How can a binder grip a surface where greasy side chains lie among charged ones? That is the problem posed by this largely helical site on the HTH-type transcriptional repressor CzrA from Alphaproteobacteria. Covering nonpolar groups is generally favorable, but covering their charged neighbors strips away water that polar partners must replace. Every effect on binding described here, like every structure, is computed rather than measured.

Target sequence: MATEHQLELAAAMFKALADPLRLRTLVLLAEKERGVSELAEIEAEKIGTVSARLKVLLTARLVKRRREGQNAIYSIADHHVLALVENAIDHACHH

Starting nanobody (VHH) sequence: QVQLQESGGGLVQAGGSLRLSCAASGRTSSSFIMGWFRQAPGKEREFVAAISLLTGSTYDADSVKGRFAISRDNAKNTVYLQMNSLKPEDTAVYYCAASKSLNIDRFREDADYWGQGTQVTVSS

The predicted pose of the binder on its target:
Amino acid sequence: MATEHQLELAAAMFKALADPLRLRTLVLLAEKERGVSELAEIEAEKIGTVSARLKVLLTARLVKRRREGQNAIYSIADHHVLALVENAIDHACHH
Amino acid sequence: QVQLQESGGGLVQAGGSLRLSCAASGRTSSSFIMGWFRQAPGKEREFVAAISLLTGSTYDADSVKGRFAISRDNAKNTVYLQMNSLKPEDTAVYYCAASKSLNIDRFREDADYWGQGTQVTVSS
């Protein structure tokens, strides 16, 4: 059984997903790992806007970060998050 | 169930061009990535190109970068591979593939649905 604390952690994760722009950024990272500049270019947004979005996703443990030289590279956190995103989109698109 | 049907293969001289088509039918709304693999005789199947059906992002193998271009027609659930500057080493059976995963690395390793393949032969 999930504890109250475990339910609160899961709810916080879903809250982080409850924004279409954050979800789009997460989908792009589900496809492959990317840096902030690449994401800003793809999404046609300022680097600062994308960076702020990534911070929310990172805090929610939906993405992870590693350094490659001077650049931060983001990726989807793990296969559980990948499956969650895939299932959510698949379900929503079959309505 | 997704069914994939390739067309456009054939014999072409080196330096020439071909355009492969892949028509998808069935429960196509469950697929996130479509793309192409190829297999030459005696070699392992290798990734060629893919396109995300959600984002439109494209991915190419280094061996074909700048020469092949993948595109799509969402109205018909059709994906195209434009192959330019063909070389004899591009000779292979080309397979259309589709995946339920968003992740390109999983697609490059394996896909969920496969076509029957179409032969491309490039003569010198």
């Amino acid at each position: 059984m999930a504890t109250e604390h475990q339910l609160e952690l899961a709810a916080a994760m879903f809250k982080a997903l409850a924004d279409p722009l954050r979800l789009r950024t997460l989908v792009l990272l589900a496809e492959k790992e990317r840096g902030v500049s690449e994401l800003a270019e793809i999404e046609a947004e300022k680097i600062g806007t994308v960076s702020a979005r990534l911070k929310v996703l990172l805090t929610a443990r939906l993405v992870k970060r590693r350094r490659e030289g001077q650049n931060a590279i983001y990726s989807i956190a793990d296969h559980h998050v990948l499956a969650l995103v895939e299932n959510a989109i698949d379900h929503a698109c079959h309505h | 169930q997704v069914q994939l049907q390739e067309s456009g293969g054939g014999l072409v001289q080196a330096g020439g061009s071909l355009r492969l088509s892949c028509a998808a039918s069935g429960r196509t709304s469950s697929s996130f990535i479509m793309g192409w693999f190829r297999q030459a005789p005696g070699k392992e199947r290798e990734f060629v190109a893919a396109i995300s059906l959600l984002t439109g992002s494209t991915y190419d193998a280094d061996s074909v970068k700048g020469r092949f271009a993948i595109s799509r027609d969402n109205a018909k659930n059709t994906v195209y591979l434009q192959m330019n500057s063909l070389k004899p080493e591009d000779t292979a059976v080309y397979y259309c593939a589709a995946s339920k995963s968003l992740n390109i690395d999983r697609f490059r390793e394996d896909a969920d649905y496969w076509g029957q393949g179409t032969q491309v032969t490039v003569s010198s």

Numbering is sequential along each chain and follows no antibody scheme. Of the starting binder's three loops, CDR1 lies by target Glu86, Ile89, Asp90 and His94, CDR2 gathers around target Glu31, and CDR3 reaches both glutamates and nearby nonpolar residues. Each design is made from and compared with the baseline, the best design so far.

Q: What does Ser57Thr do in CDR2?

A: It is predicted to be advantageous and becomes the baseline. Serine only grazes target Leu28, Glu31 and Arg34, while threonine also brushes Ile42. Its extra methyl group may fill a little space while preserving the hydroxyl, though the contacts are light and binder Ser30 loses its hydrogen bond to target His94.

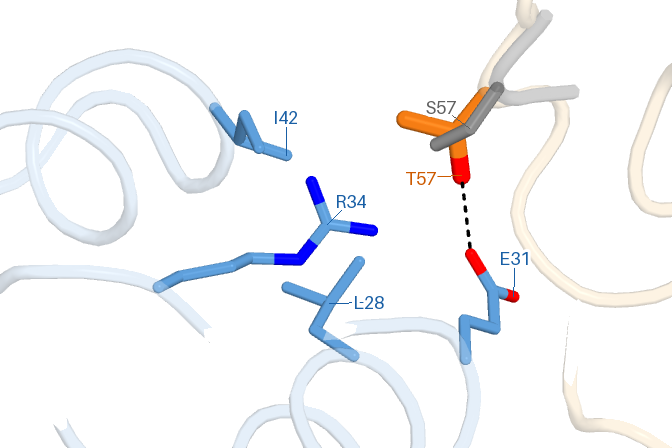
Ser57Thr beside target Leu28, Glu31, Arg34 and Ile42, with the old side chain gray, the new one orange and target residues blue. Each close-up shows one of several predicted models, with close polar atoms joined by dashes; the text goes by what most predictions agree on, which may be fewer bonds.

Q: How does Thr57Arg fare with Arg108Leu in CDR3?

A: This design is expected to be a weaker binder, and the baseline stays. Arg57 rests against target Ile42 but brings its positive charge close to target Arg34, a plausible source of repulsion. Binder position 108 has no lasting target contact before or after, although its share in the result cannot be separated.

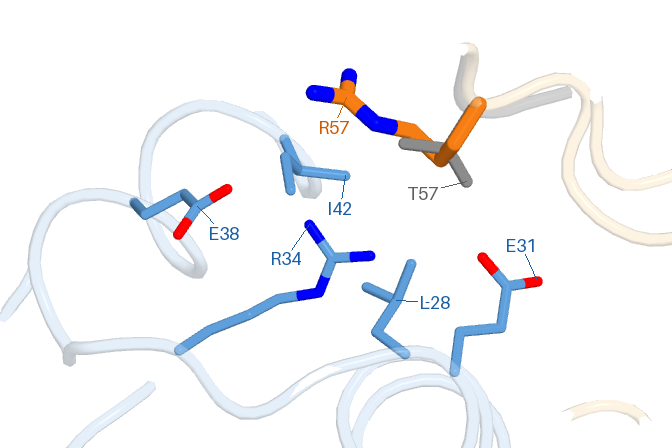
Thr57Arg with target Leu28, Glu31, Arg34, Glu38 and Ile42.

Q: What comes of Tyr59Met in CDR2 and Asn103Met in CDR3?

A: The pair is predicted to be tolerated, without gain, and is not kept. Met59 gives up tyrosine's hydrogen bonds to target Glu31 and Arg34 and its contact with Lys32. Met103 trades a hydrogen bond to the backbone of target Ala30 for packing against Leu82. That packing, and a new hydrogen bond from binder Thr57 to target Arg34, may help offset the losses.

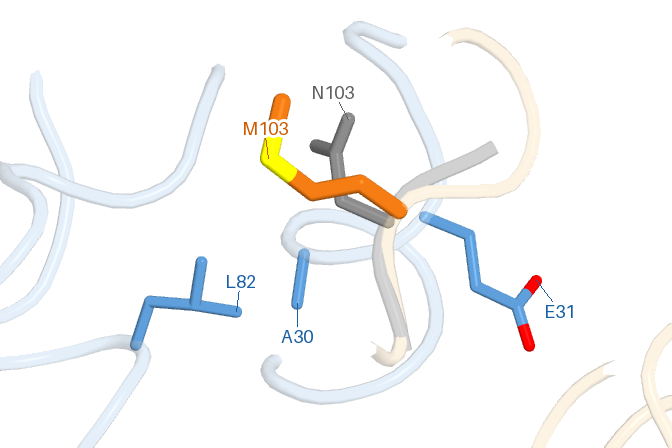
Asn103Met with target Ala30, Glu31 and Leu82.

Q: What is the effect of Leu102Phe in CDR3?

A: It is predicted to be severely damaging, so leucine stays. Leu102 sits against target Val27, Ala30 and Glu86, with a backbone hydrogen bond to Glu86. Phenylalanine keeps these and adds target Leu82 and Val85, but binder Phe32 loses its packing against Glu86. The rigid ring may disturb the neighboring fit despite touching more residues.

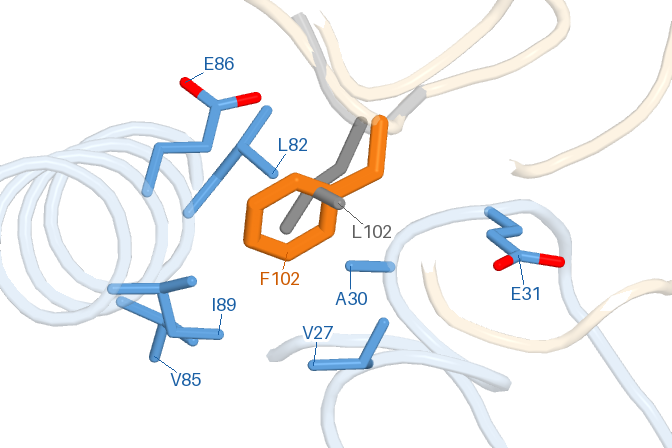
Leu102Phe among target Val27, Ala30, Glu31, Leu82, Val85, Glu86 and Ile89.

Q: What about Ser101His, next door in CDR3?

A: Predicted binding is about the same, and serine stays. Histidine hydrogen-bonds to target Glu86 just as serine does, suggesting that there is room for a larger polar group that serves the same partner.

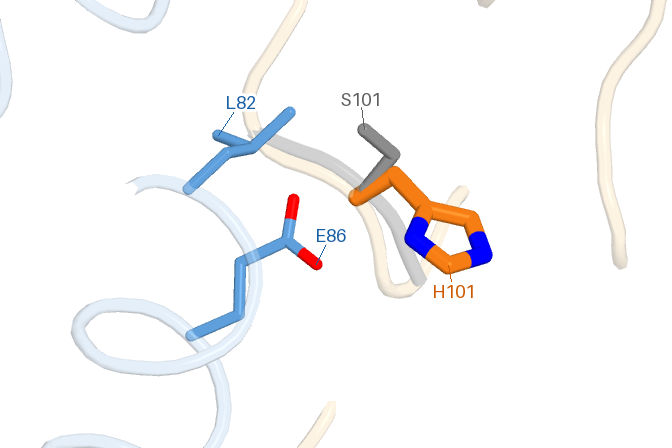
Ser101His with target Leu82 and Glu86.

Q: What happens when Ser101Arg accompanies Leu102Phe?

A: The result is expected to be a weaker binder and is set aside. Arg101 replaces serine's hydrogen bond with a salt bridge and packing against target Glu86. Phe102 adds target Val85 and Ile89 to leucine's contacts, while binder Phe32 again loses Glu86. The setback is smaller than with Leu102Phe alone, so the charge pairing may partly compensate for the ring.

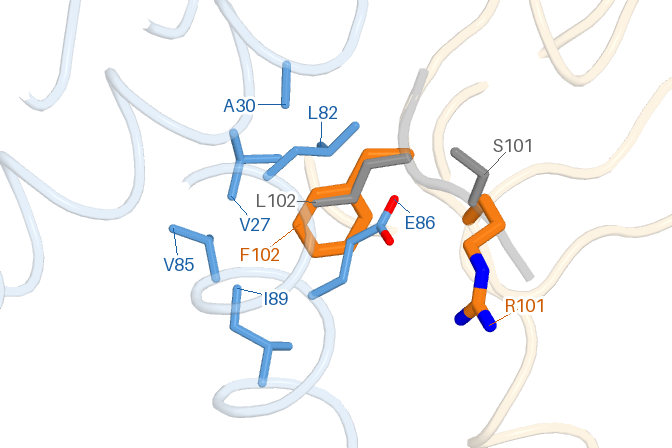
Leu102Phe and Ser101Arg with target Val27, Ala30, Leu82, Val85, Glu86 and Ile89.

Q: How does Thr57Asn compare with the baseline?

A: It is predicted to be tolerated but no better, so threonine remains. Asparagine's amide makes a hydrogen bond to target Glu31 where threonine has only glancing contacts. The new bond may merely repay the cost of taking both groups out of water.

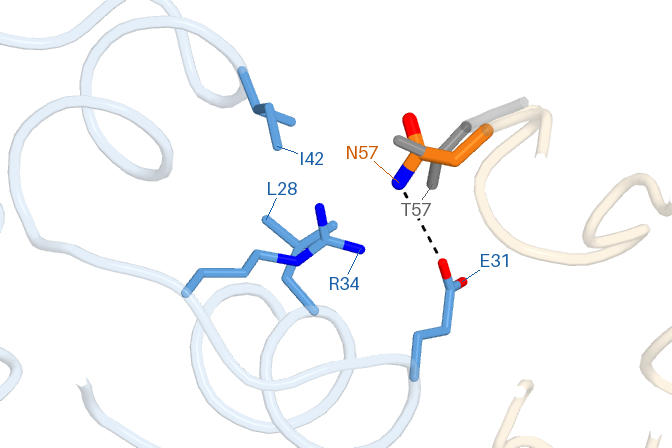
Thr57Asn with target Leu28, Glu31, Arg34 and Ile42.

Q: What does Asp105Gly do in CDR3?

A: Computed binding is essentially unchanged, as is the baseline. Both residues only skim target Glu31, which suggests that the aspartate provides neither much support nor much repulsion.

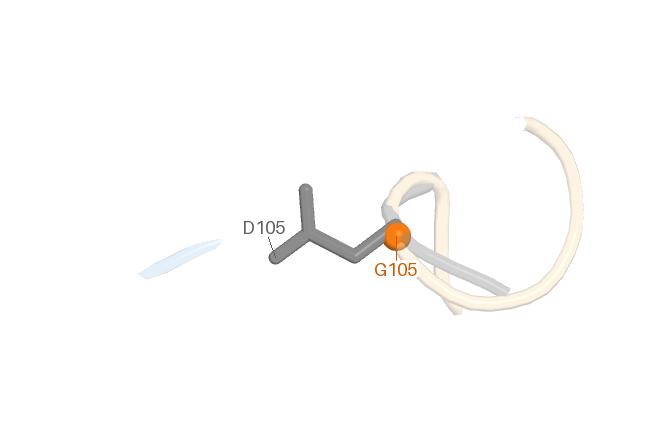
Asp105Gly, with no target residue close enough to be drawn.

Q: What follows from Asn103Trp together with Asp105Tyr?

A: The pair is predicted to be highly damaging and is dropped. In the baseline, Asn103 hydrogen-bonds to the backbone of target Ala30 and Asp105 lies at the edge of target Glu31. The changed binder cannot be placed reliably, so no new contacts explain the result. Two bulky rings may be too much for this stretch of CDR3.

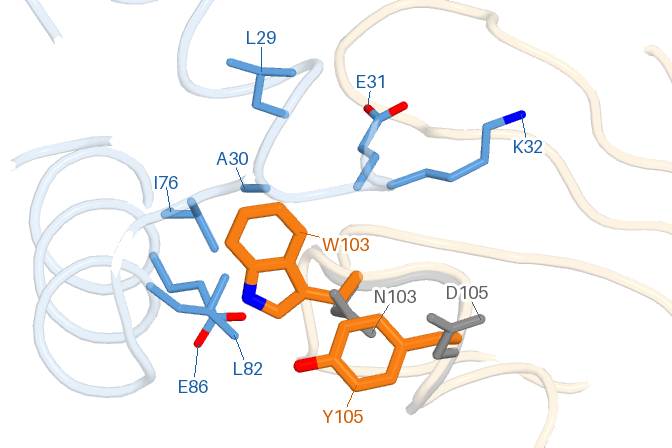
Asn103Trp and Asp105Tyr laid onto the baseline's pose, near target Leu29, Ala30, Glu31, Lys32, Ile76, Leu82 and Glu86.

Q: How does Ser52Leu fare in CDR2?

A: This design is expected to be a much weaker binder and is not kept. Serine's hydrogen bond to target Glu31 gives way to nonpolar contact, and binder Thr55 stops packing against that glutamate. Leucine probably crowds a charged group to which it can offer no polar partner.

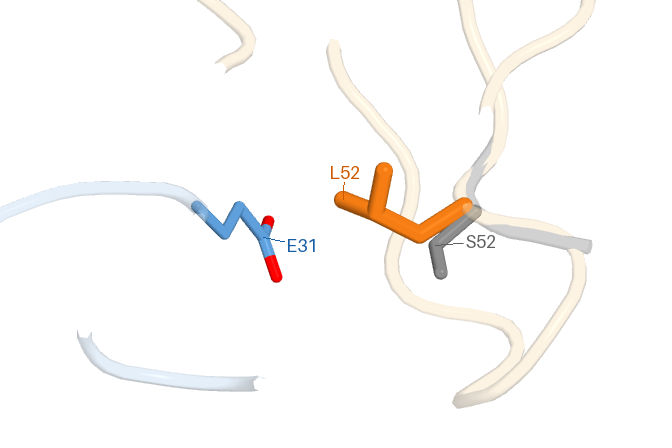
Ser52Leu beside target Glu31.

Q: What comes of Leu54Ile in CDR2 with Asp110Asn in CDR3?

A: Together they are predicted to be advantageous, and both enter the baseline. Leu54 leans on target Ile89, whereas isoleucine, which branches nearer the backbone, meets target Val27. Asp110Asn removes a negative charge at a position with no lasting target contact. Better nonpolar fit or less repulsion from this acidic site could contribute, but neither change is tested alone.

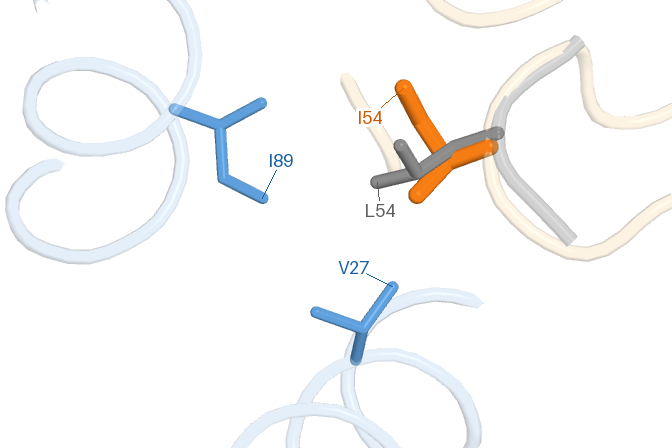
Leu54Ile with target Val27 and Ile89.

Q: What is the effect of Ser52Ile?

A: It is predicted to be damaging, and the baseline holds. Like leucine, isoleucine presses against target Glu31 without serine's hydrogen bond, and binder Thr55 again loses its packing there. A large nonpolar side chain seems poorly suited to this spot.

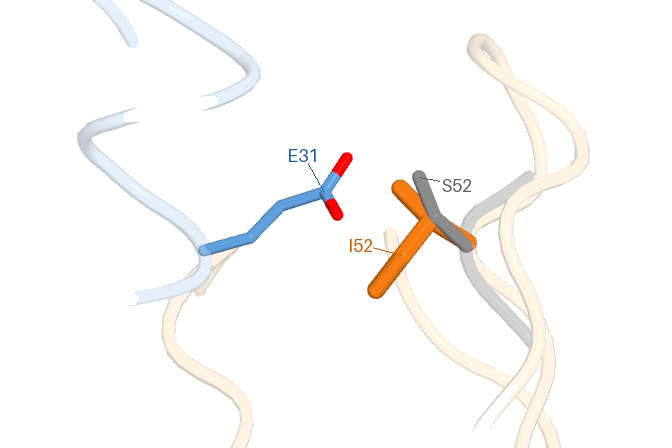
Ser52Ile beside target Glu31.

Q: What about Ser52Ala with Ala111Pro in CDR3?

A: This design is expected to be a stronger binder and becomes the baseline. Alanine also exchanges the hydrogen bond to target Glu31 for packing, but leaves binder Thr55's contact intact, so bulk may be the real trouble with leucine and isoleucine. Position 111 has no steady contact either way, though proline might stiffen the loop. Contacts with target Asp90 and Val27 are lost elsewhere, so the interface does not readily explain the gain, and neither change can claim it alone.

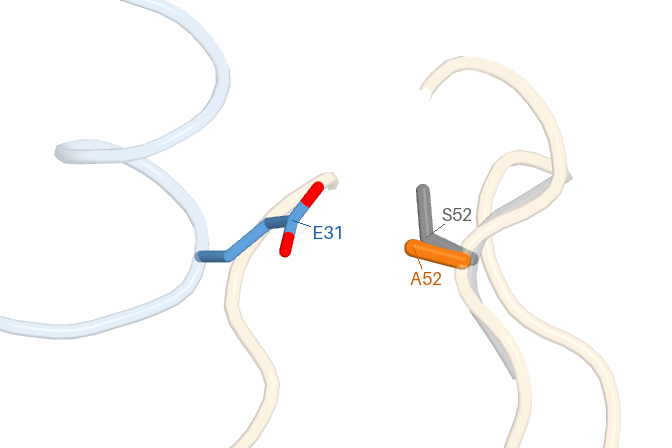
Ser52Ala beside target Glu31.

Q: What do Ser31Asn and Ile33Thr do in CDR1?

A: They are predicted to be damaging together and are not kept. Unlike serine, Asn31 engages the target, hydrogen-bonding to the backbone of Glu86 and lying against Glu86 and Ile89. Binder Phe32 loses those same partners, so the asparagine may displace a more useful neighbor. Binder position 33 makes no steady contact in either form.

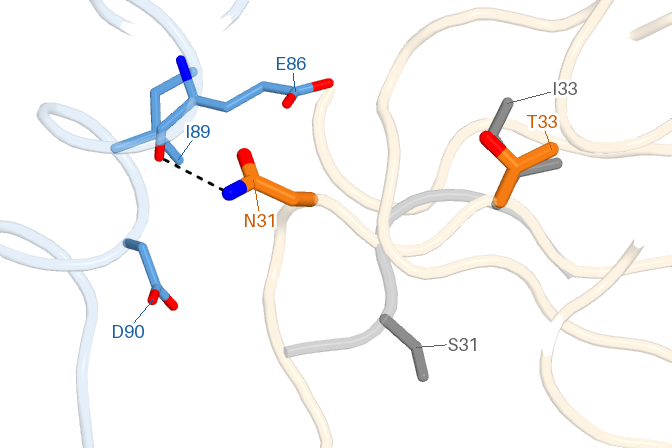
Ser31Asn and Ile33Thr with target Glu86, Ile89 and Asp90, the old binder laid onto the new pose.

Q: How do Thr55Val and Thr57His fare in CDR2?

A: The design is expected to be a weaker binder, so both threonines stay. In the current baseline each hydrogen-bonds to target Glu31. Val55 instead lies against target Arg24, Val27 and Leu28, while His57 retains only the packing against target Ile42. Depriving the glutamate of both hydroxyls is a likely cost, though the two effects cannot be separated.

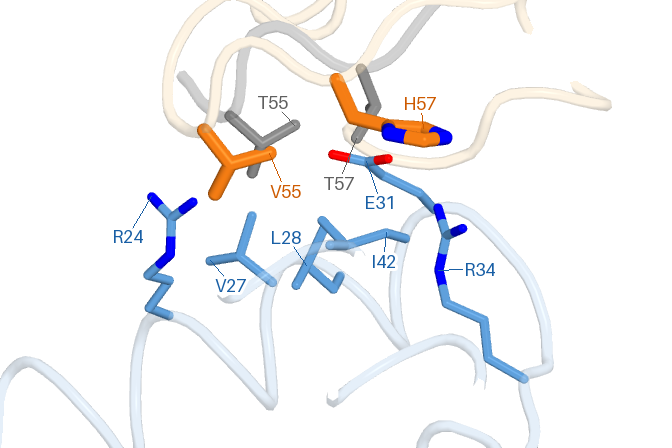
Thr55Val and Thr57His with target Arg24, Val27, Leu28, Glu31, Arg34 and Ile42.

Q: What happens with Leu102Tyr?

A: It is predicted to be severely damaging, and leucine remains. Tyrosine reaches target Ile89 but loses Val85 and the backbone hydrogen bond to Glu86. Binder Phe32 also comes away from target Glu86 and Ile89. As with phenylalanine, an aromatic ring here appears to interfere with CDR1's seating.

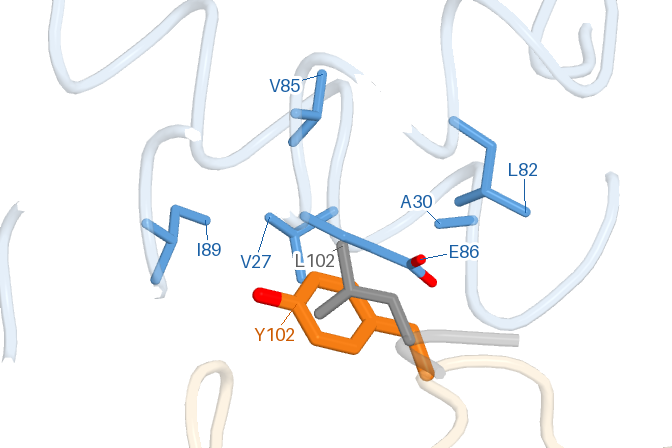
Leu102Tyr among target Val27, Ala30, Leu82, Val85, Glu86 and Ile89.

Q: What follows from Arg27Asn and Ser30Ile in CDR1?

A: The pair is predicted to be tolerated, with no advantage, and is not carried forward. Asn27 gives up arginine's hydrogen bond and packing with target His94. Where serine only grazes target Asp90, Ile30 packs against Asp90 and Cys93 and makes a backbone hydrogen bond to Asp90. One attachment may simply substitute for the other.

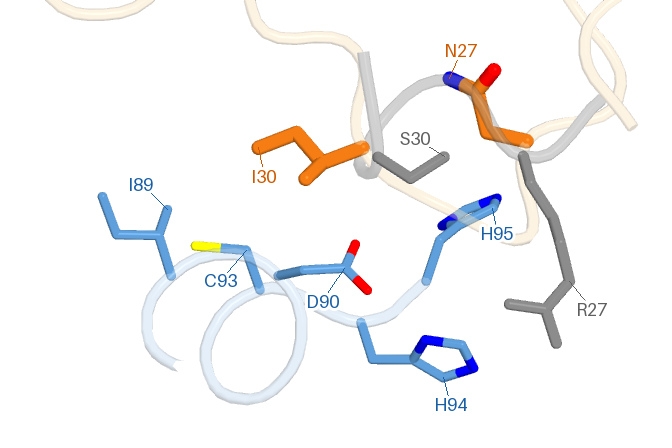
Ser30Ile and Arg27Asn with target Ile89, Asp90, Cys93, His94 and His95.

Q: How does Phe32Ile with Ser101Ala compare?

A: It is expected to be a far weaker binder and is dropped. Ile32 does not maintain phenylalanine's contacts with target Glu86 and Ile89, and Ala101 lacks the hydroxyl that bonds to Glu86. Loosening two loops from the same helix probably explains the loss, although each change's share is unknown.

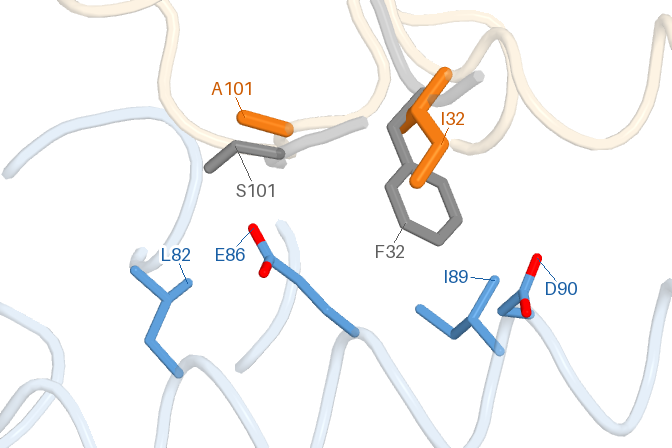
Phe32Ile and Ser101Ala with target Leu82, Glu86, Ile89 and Asp90.

Q: What does Ile33Thr do on its own?

A: It is predicted to be tolerated, and the baseline stands. Neither side chain has a lasting target contact. Elsewhere, binder Ser30 gains a hydrogen bond to target Asp90, and binder Leu102 loses contact with target Val85. This neutral result points to Ser31Asn, alone or in combination, as the source of the earlier pair's setback.

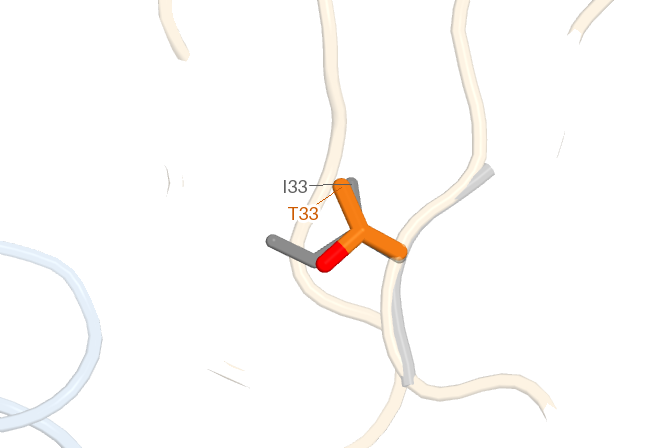
Ile33Thr, with no target residue close enough to be drawn.

The best design overall carries Ser52Ala, Leu54Ile, Ser57Thr, Asp110Asn and Ala111Pro. It is expected to be a much stronger binder than the starting nanobody, and its interface is modelled with confidence.

Final sequence: QVQLQESGGGLVQAGGSLRLSCAASGRTSSSFIMGWFRQAPGKEREFVAAIALITGTTYDADSVKGRFAISRDNAKNTVYLQMNSLKPEDTAVYYCAASKSLNIDRFRENPDYWGQGTQVTVSS

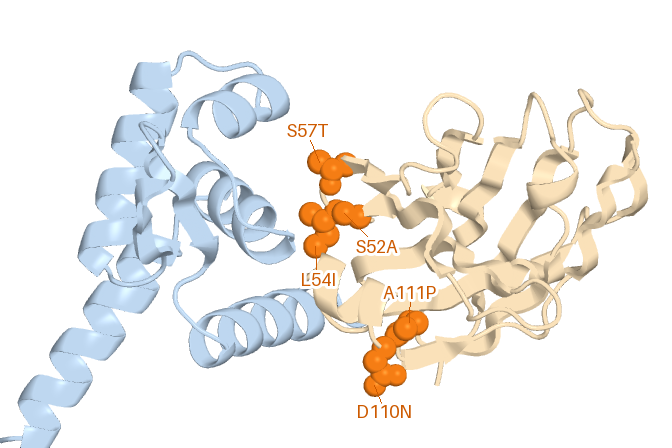
The whole final complex, with the target pale blue, the binder pale orange and side chains that differ from the start as orange spheres.

The predictions favor a binder that gives target Glu31 and Glu86 hydrogen-bond partners and fits closely around them. Glu31 is served by the hydroxyl-bearing binder residues Thr55, Thr57 and Tyr59, and by a backbone-to-backbone bond from Ile104. Asparagine is tolerated at binder position 57, and Tyr59 can be replaced when Asn103Met comes with it. Position 52 is best kept small, as alanine or serine.

Around target Glu86, the predictions favor leucine at binder position 102, where it also covers target Val27, Ala30 and Val85, together with a hydrogen-bond donor at 101 and the ring of Phe32. Binder Ile54 adds nonpolar packing against target Ile89 in the final model, while Asn103 holds the backbone of target Ala30 and Arg27 reaches target His94.

They disfavor aromatic rings at binder position 102 and large nonpolar side chains at 52. On the less direct evidence of paired changes, they also disfavor positive charge beside target Arg34, removing the hydroxyls at both 55 and 57, and bulky rings at both 103 and 105. New contacts that come at the expense of Phe32's packing against target Glu86 consistently accompany weaker predicted binding.